The starting design was an 89-residue minibinder that rested its first and third helices on a hydrogenase maturation protein from Desulfobulbales. All structures and binding outcomes here were predicted, with no affinity measurements behind them.

Target sequence: MKRKSLVCGIGNPMLKDDRAGIEVAERISRSSLPVDVEIIYGVGFEVNDKIMGYEDVIIIDAAKVGYPGGTITEVTIDDIFADHLLATSHAVTLGSTLKVGYDLFPEEMPPRLRILLIEAEDYFEFTRECSPSVEKAIGEVVDMIHSHFAEISVPA

Starting binder sequence: MTQDETFMLGLKYVFEDMYDFISDTLAEAKAKGGSKSLIRKSEKLLDKLSDAIDSYDKGELDLEDMKDLFKIIAISFRKIIKQARRELN

Backbone model:
């Protein structure tokens, strides 16, 4: 049975800092949090297909937009289109996938969505290990996710 | 670029991603003996995706055209993925 919440990691497991979102998702899957976990290797329409039907979704992806490596940025879909630095093919594709999902399938898309970007320092090297700055950011994002679900579990 | 133009560019990239995904699906279907219907649907969707990308590149689509086309393509894409999962494991 599908849970109410999903943590979704996006990236390439073999391209150094481009695995950052996947590493976050893998750590969450090993935790005791009552969430589903998905790992996606792209930013196309499959993202919408995986997140539809959930009430609360956190997406983690790597970015290379010019911040110091390991910078954590939380963005809305609208932020992606308004910020010229985020208007890369990777971020624009994710933003457009999500926006068209809400425009065309609003009742299937999650009413609560958080998007967390981890700035990559290097994602051209073929390795499973991330840069030290990104490793630190992965840990911080995992902590943010734990805090998020602690807040949801508190009675109103 | 306007925010609508950026959105449309992103949708073009989503069409390209769908093309690559369906191209891989078609190749797997041929290799693993997928049904004729899966193969033909995949080939038709690849043609439609190619036409959509070409029309965008030629400046022939406005935002409403892109969204209408995306809805038709996404419905077909979702059906093909479900069928491929059943047939190809």
């Amino acid at each position: 049975m599908k849970r109410k919440s999903l943590v979704c990691g996006i990236g390439n497991p073999m391209l150094k800092d481009d695995r950052a979102g996947i590493e976050v998702a893998e750590r969450i899957s090993r935790s005791s949090l009552p969430v589903d976990v998905e790992i996606i290797y792209g930013v196309g329409f499959e993202v919408n297909d995986k997140i539809m039907g959930y009430e609360d979704v956190i997406i983690i992806d790597a970015a290379k937009v010019g911040y110091p490596g390991g910078t954590i940025t939380e963005v809305t879909i609208d932020d992606i289109f308004a910020d010229h630095l985020l208007a890369t093919s990777h971020a624009v594709t994710l933003g457009s996938t999500l926006k068209v999902g809400y425009d065309l399938f609003p009742e299937e898309m999650p009413p609560r969505l958080r998007i967390l970007l981890i700035e990559a320092e290097d994602y051209f090297e073929f390795t499973r290990e991330c840069s030290p700055s990104v490793e630190k950011a992965i840990g911080e994002v995992v902590d943010m996710i734990h805090s998020h679900f602690a807040e949801i579990s508190v009675p109103a | 670029m306007t925010q609508d133009e950026t959105f449309m560019l992103g949708l073009k990239y989503v069409f390209e991603d769908m093309y690559d995904f369906i191209s891989d699906t078609l190749a797997e279907a041929k290799a693993k003996g997928g049904s004729k219907s899966l193969i033909r649907k995949s080939e038709k969707l690849l043609d439609k995706l190619s036409d959509a990308i070409d029309s965008y590149d030629k400046g022939e689509l406005d935002l409403e055209d892109m969204k209408d086309l995306f809805k038709i393509i996404a419905i077909s894409f979702r059906k093909i993925i479900k069928q491929a999962r059943r047939e190809l494991n």

Binder helix 1 lay along the target's Phe81 and its helical stretch from Val92 to Val100. Helix 3 covered the target's hydrophobic Phe45, Leu104 and Phe105, with salt bridges to the acidic residues around them.

## Phe7Ile/Arg78His

Binder Phe7 lay against target Phe81, Ser96, Lys99 and Val100, while Arg78 touched target Phe45 and paired with Asp49 and Glu108. Replacing both was predicted to impair binding severely. No reliable bound arrangement emerged, so the cost of losing the ring could not be separated from that of losing the charge.

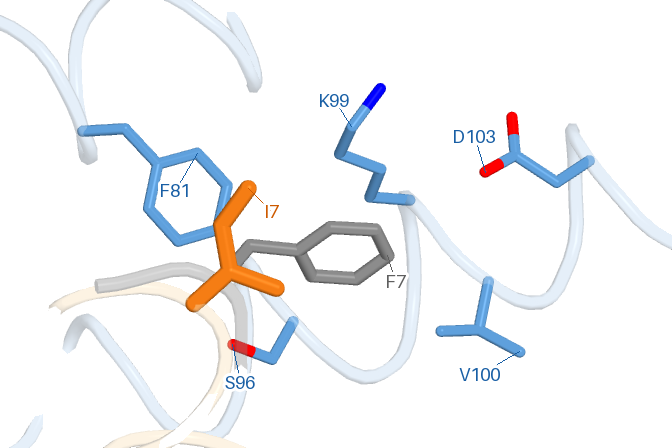
Phe7Ile near target Phe81, Ser96, Lys99, Val100 and Asp103, with the old side chain gray, the new one orange and target residues blue. These views use one predicted model apiece and draw its polar contacts as dashes; some don't hold up in repeat predictions, and the text doesn't count them.

## Phe70Tyr

Phe70, on binder helix 3, touched target Phe45, Val100 and Leu104. With a hydroxyl added, predicted affinity was far lower. The tyrosine no longer reached Phe45, and binder Lys67 stopped packing against target Asp103. These surroundings may have left no room for the hydroxyl.

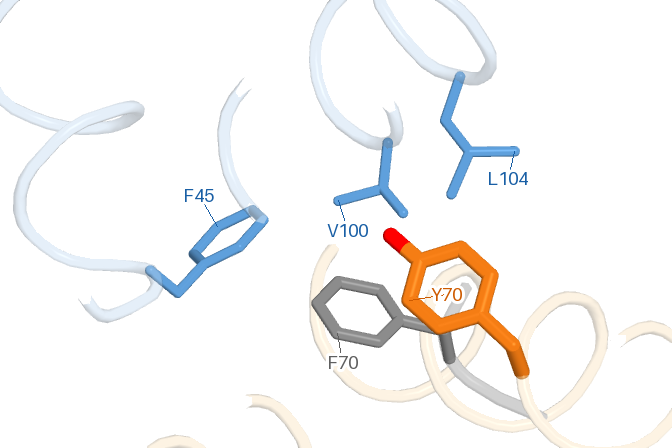
Phe70Tyr beside target Phe45, Val100 and Leu104.

## Phe7Asn/Asp17Asn

This mutant replaced the binder's ring between target Phe81 and Val100 and neutralized Asp17, which touched target Gly44. It was computed to be highly unfavorable, and its placement was uncertain. A small amide is a poor substitute for aromatic packing, although either mutation could have been responsible.

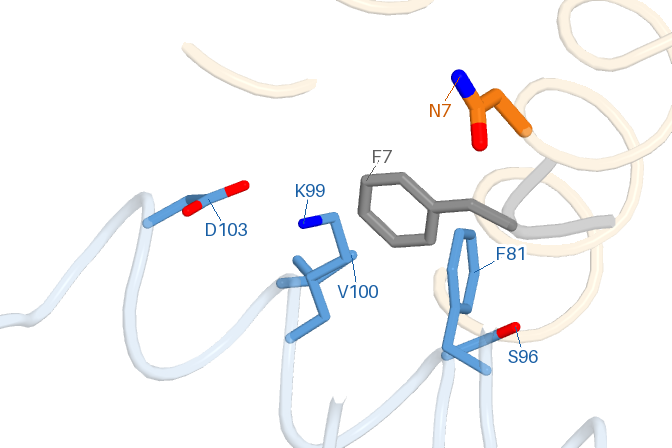
Phe7Asn with target Phe81, Ser96, Lys99, Val100 and Asp103.

## Tyr13Arg

Tyr13, on binder helix 1, rested against target Ser89 and Thr93. The arginine mutant was predicted to bind much worse. Arg13 hydrogen-bonded to the Ser89 backbone and touched target Val92 and Thr93, while binder Lys67 again lost its packing on target Asp103. A flexible, charged chain perhaps suited this uncharged patch less than a ring.

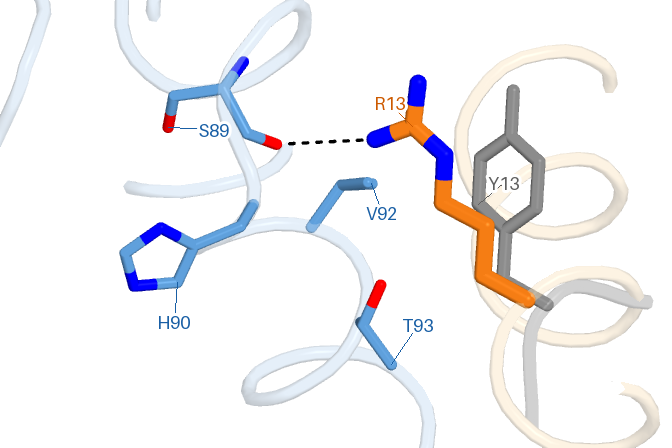
Tyr13Arg near target Ser89, His90, Val92 and Thr93.

## Phe77Leu

Phe77, on binder helix 3, met target Phe45. Leucine was predicted to improve binding, and this mutant became the working design. Leu77 still touched Phe45, binder Phe70 and Ala74 drew away from it, and binder Thr6 reached target Ala87. The smaller hydrophobic side chain may have let the helices settle more comfortably.

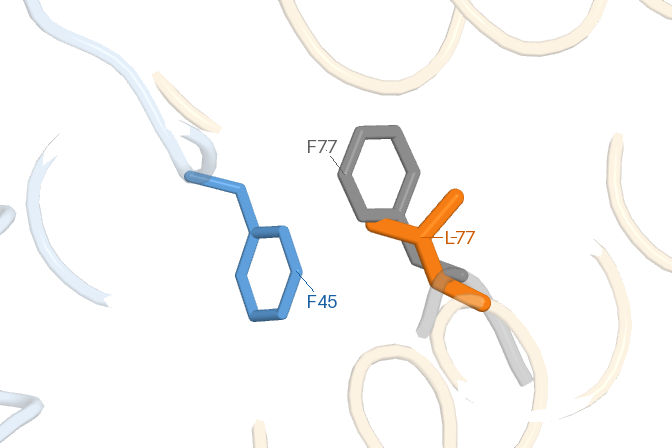
Phe77Leu facing target Phe45.

## Val14Ile

Binder Val14 sat against target Thr97. Predicted affinity decreased when it was enlarged to isoleucine. Ile14 also reached target Ser96, but binder Thr6, Leu11 and Tyr13 lost contact with target Ala87, Ser96 and Thr93, respectively. The extra methylene probably nudged helix 1 out of place.

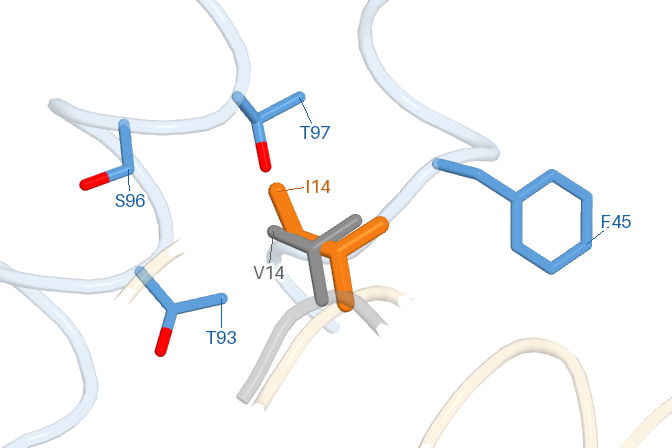
Val14Ile among target Phe45, Thr93, Ser96 and Thr97.

## Phe7Tyr/Asp17Glu

Both positions lay on binder helix 1, Phe7 between target Phe81 and Val100, and Asp17 at target Gly44. The pair was computed to be favorable and joined Leu77 in the working design. Tyr7 kept the ring's contacts and added hydrogen bonds to target Asp103 and the Val100 backbone, while the longer Glu17 reached target Val43. Either mutation could have supplied the gain.

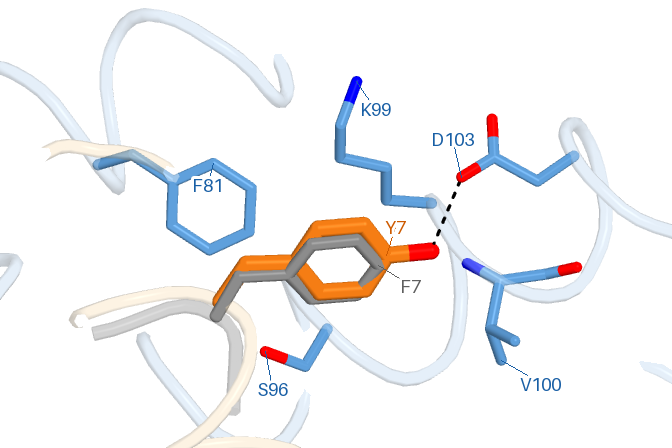
Phe7Tyr with target Phe81, Ser96, Lys99, Val100 and Asp103.

## Lys67Asn

Binder Lys67 lay across target Val100 and formed a salt bridge with Asp103. Predicted affinity decreased sharply with asparagine. The short, neutral side chain only grazed target Val100 and Leu104, and binder Tyr7 lost its hydrogen bonds to Val100 and Asp103. Lysine's reach and charge apparently secured this region.

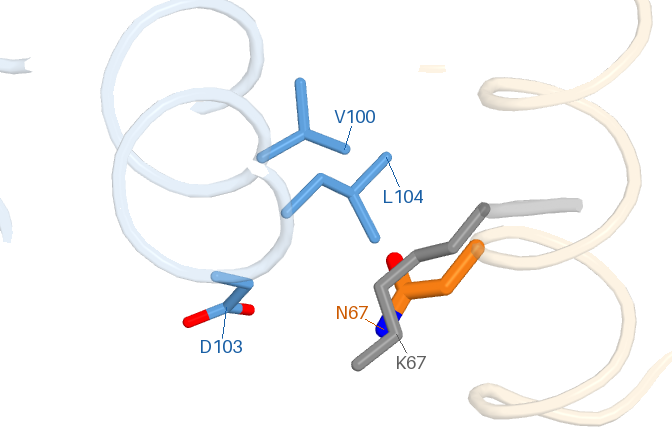
Lys67Asn near target Val100, Asp103 and Leu104.

## Thr6Leu

Thr6, early in binder helix 1, touched target Phe81 and Ala87. Leucine left predicted affinity essentially unchanged and was not kept. It retained only the Phe81 contact, suggesting that added hydrophobic bulk had little to offer here.

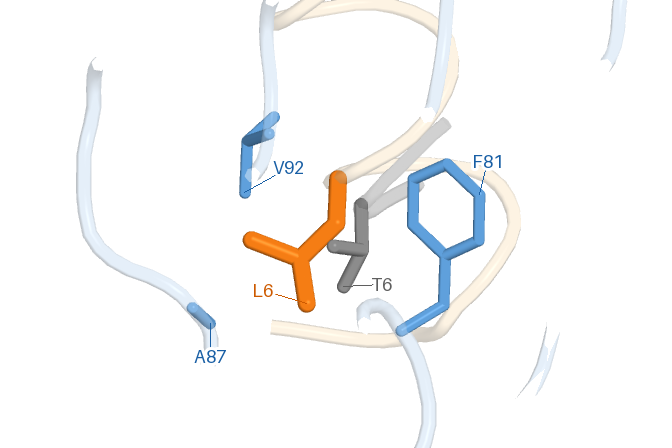
Thr6Leu beside target Phe81, Ala87 and Val92.

## Gln3Tyr/Leu77Tyr

Binder Gln3 touched target Phe81, and Leu77 touched target Phe45. Tyrosine at both positions was predicted to impair binding greatly. Both contacts survived and Tyr3 hydrogen-bonded to target Lys99, but binder Tyr7 separated from target Ser96. The result fitted the earlier preference for a smaller residue at 77, although Tyr3 could equally have disturbed helix 1.

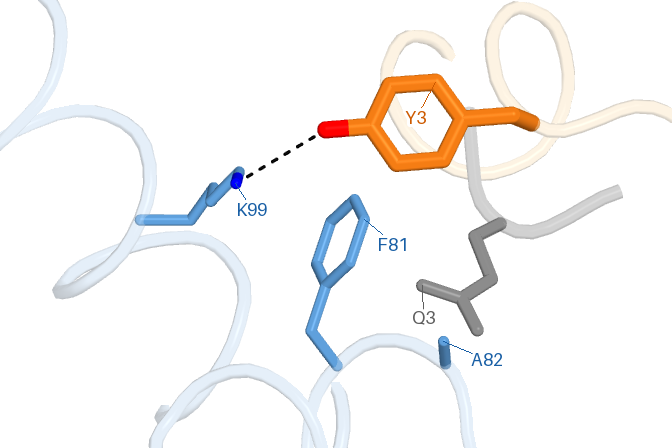
Gln3Tyr near target Phe81, Ala82 and Lys99.

## Met18Gly/Phe70Tyr

Binder Met18 had contacted target Phe45 in the starting design, and Phe70 now rested only on target Val100. Predicted affinity was higher with both mutations, and they entered the working design. Gly18 scarcely met Phe45, whereas Tyr70 spanned target Phe45, Val100 and Leu104 and hydrogen-bonded to Asn48. Binder Val14 and Phe15 also closed onto Phe45.

Phe70Tyr alone had been strongly unfavorable in the starting design's model, so removing the methionine may have made room for it. However, Gly18 was never tested alone, and positions 7, 17 and 77 had also changed since then.

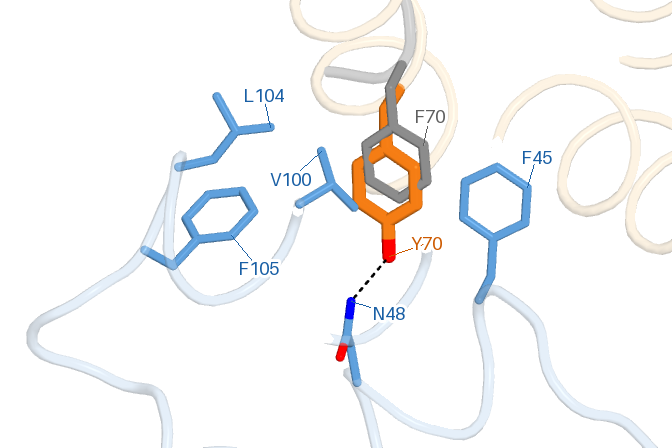
Phe70Tyr among target Phe45, Asn48, Val100, Leu104 and Phe105.

## Tyr7Ile/Lys67Tyr

Binder Tyr7 and Lys67 both engaged target Val100 and Asp103. The double mutant was predicted to bind worse. Ile7 lost both partners, while Tyr67 kept them, added target Leu104 and exchanged the salt bridge for a hydrogen bond. Weaker pairing with Asp103 from either position might explain the decline.

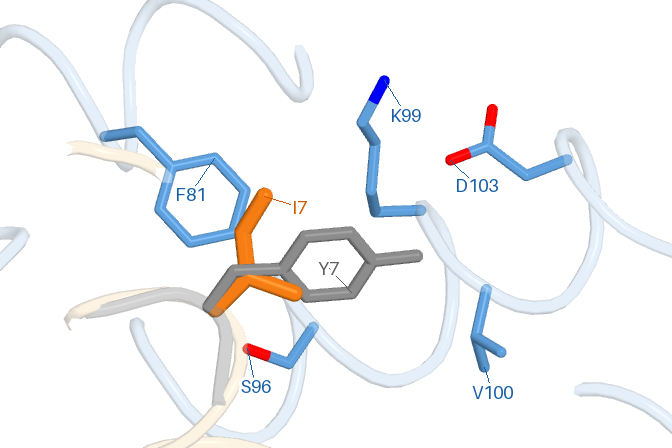
Tyr7Ile with target Phe81, Ser96, Lys99, Val100 and Asp103.

## Arg85Gln

Arg85, late in binder helix 3, sat near the similarly charged target Lys50. Glutamine made no appreciable difference to predicted binding, and arginine was retained. Gln85 found no lasting partner, and any repulsion it relieved was probably minor.

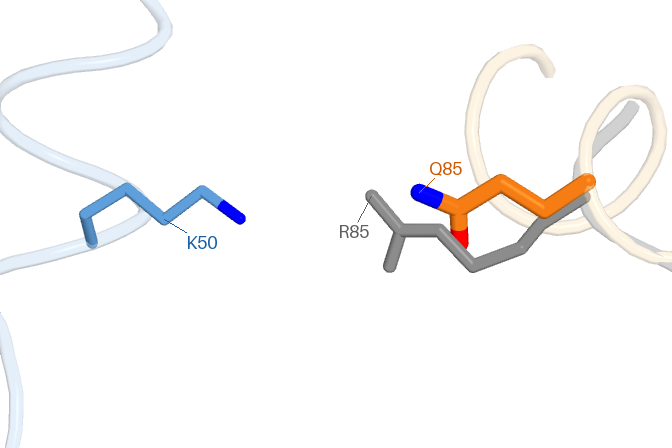
Arg85Gln near target Lys50.

## Tyr7Leu

Binder Tyr7 combined ring packing with hydrogen bonds to target Ser96, Val100 and Asp103. Predicted affinity was lower with leucine. Leu7 still touched target Phe81, Ser96 and Lys99, but lost Val100 and the hydrogen bonds. This single mutation suggested that hydrophobicity alone could not replace tyrosine's reach and hydroxyl.

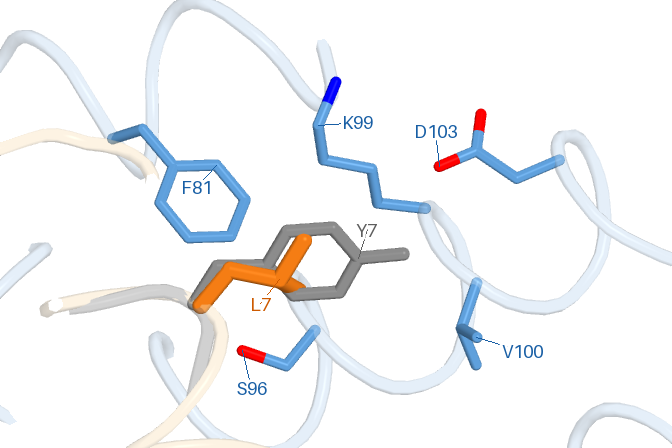
Tyr7Leu with target Phe81, Ser96, Lys99, Val100 and Asp103.

## Gly10His/Tyr70Ser

Binder Gly10 lightly brushed target Val92, Thr93 and Ser96, while Tyr70 covered target Phe45, Val100 and Leu104. Changing both was computed to be very unfavorable. His10 touched Val92, Ser70 made only glancing contact, and binder Tyr7 lost its hydrogen bonds to Ser96 and Val100. Crowding beneath helix 1 and a gap beneath helix 3 were both plausible causes.

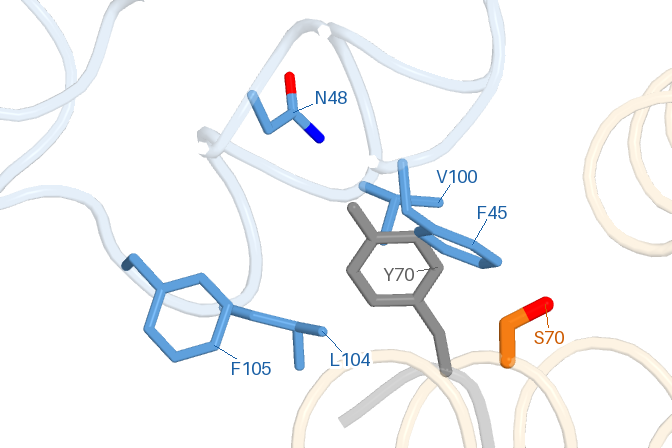
Tyr70Ser among target Phe45, Asn48, Val100, Leu104 and Phe105.

## Tyr7Trp/Tyr70Leu

This mutant replaced the binder tyrosines that flanked target Val100 and hydrogen-bonded to target Asp103 and Asn48. It was predicted to bind far worse. Neither replacement kept the hydrogen bonds, Leu70 touched only Val100, and binder Leu11 left target Ser96 and Val100. New salt bridges from binder Arg78 and Arg85 evidently did not compensate.

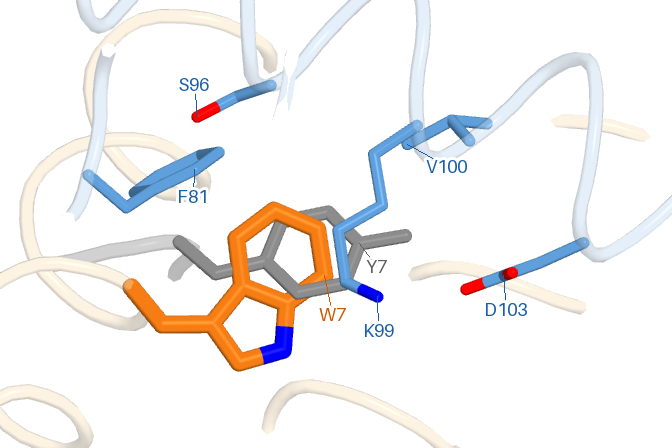
Tyr7Trp with target Phe81, Ser96, Lys99, Val100 and Asp103.

## Phe15Glu/Lys71Arg

Binder Phe15 leaned on target Phe45, and Lys71 on target Phe105. Predicted affinity decreased steeply for this pair, and the binder could not be placed with confidence. A carboxylate beside Phe45 seemed a likelier cause than the conservative arginine substitution, but neither was tested alone.

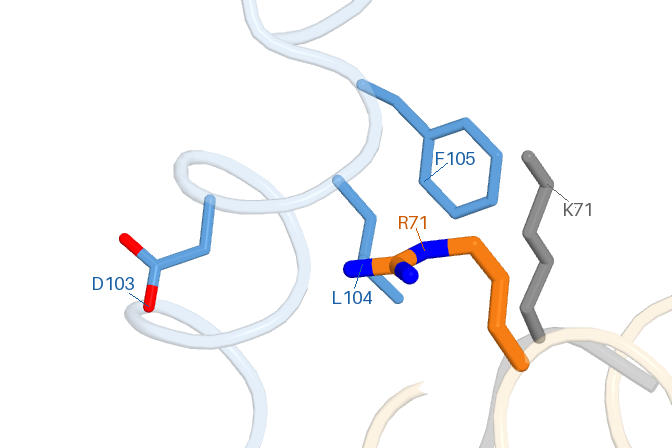
Lys71Arg, with the mutant laid onto the earlier design's pose, near target Asp103, Leu104 and Phe105.

## Tyr7Arg/Arg78Lys

Binder Tyr7 extended from target Phe81 to Asp103, and Arg78 paired with target Asp49. The mutations were predicted to impair binding substantially. Lys78 preserved its salt bridge and Arg7 formed one with Asp103, but Arg7 also lost target Val100 and approached the positive Lys99. Lost packing and repulsion may have outweighed the new pairing, though a cost from Lys78 was not excluded.

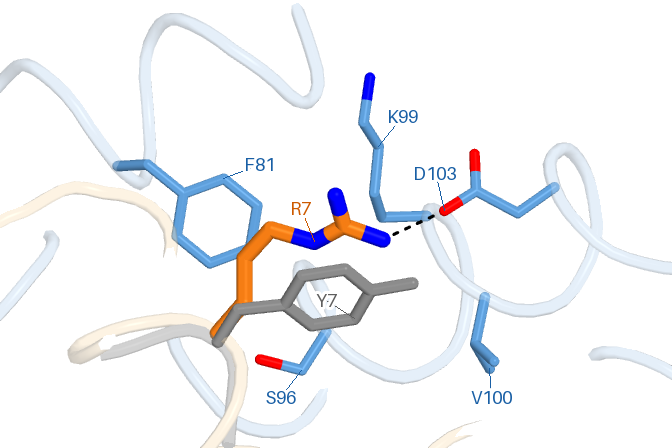
Tyr7Arg with target Phe81, Ser96, Lys99, Val100 and Asp103.

## The resulting design

The best design overall carried Phe7Tyr/Asp17Glu/Met18Gly/Phe70Tyr/Phe77Leu. It had a confidently modelled interface and was predicted to bind far better than the starting design.

Final binder sequence: MTQDETYMLGLKYVFEEGYDFISDTLAEAKAKGGSKSLIRKSEKLLDKLSDAIDSYDKGELDLEDMKDLYKIIAISLRKIIKQARRELN

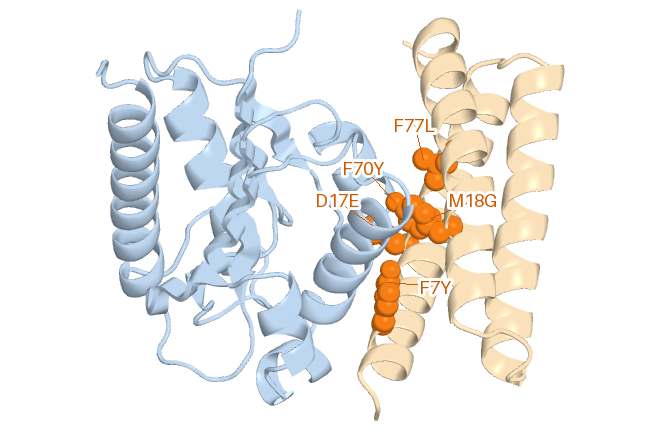
The final complex, with the target pale blue, the binder pale orange and side chains that differ from the start as orange spheres.

The predictions favored a binder that enclosed target Phe45 and Val100 with hydrophobic groups and hydrogen-bonded around their edges. Binder position 7 was best served by tyrosine, packed between target Phe81 and Val100 and reaching Asp103. Position 67 favored a long, positive side chain toward the same Asp103. Tyrosine at 70 linked the hydrophobic patch to target Asn48, but was favored only in designs that also carried Gly18.

Around target Phe45, the preferred binder had compact Val14 and Leu77 alongside aromatic Phe15. Binder Glu17 hydrogen-bonded to the target's Val43 and Gly44 backbone, and Arg78 paired with target Asp49, although neither contribution was isolated. Binder positions 6 and 85 tolerated the substitutions tried.

The predictions argued against extra bulk at binder positions 14 and 77, arginine at 13, a short neutral residue at 67 and leucine at 7. Less directly, they disfavored other replacements for Tyr7, smaller residues at 70 and a negative charge at 15. A new hydrogen bond or salt bridge was no guarantee of higher predicted affinity when existing packing was lost.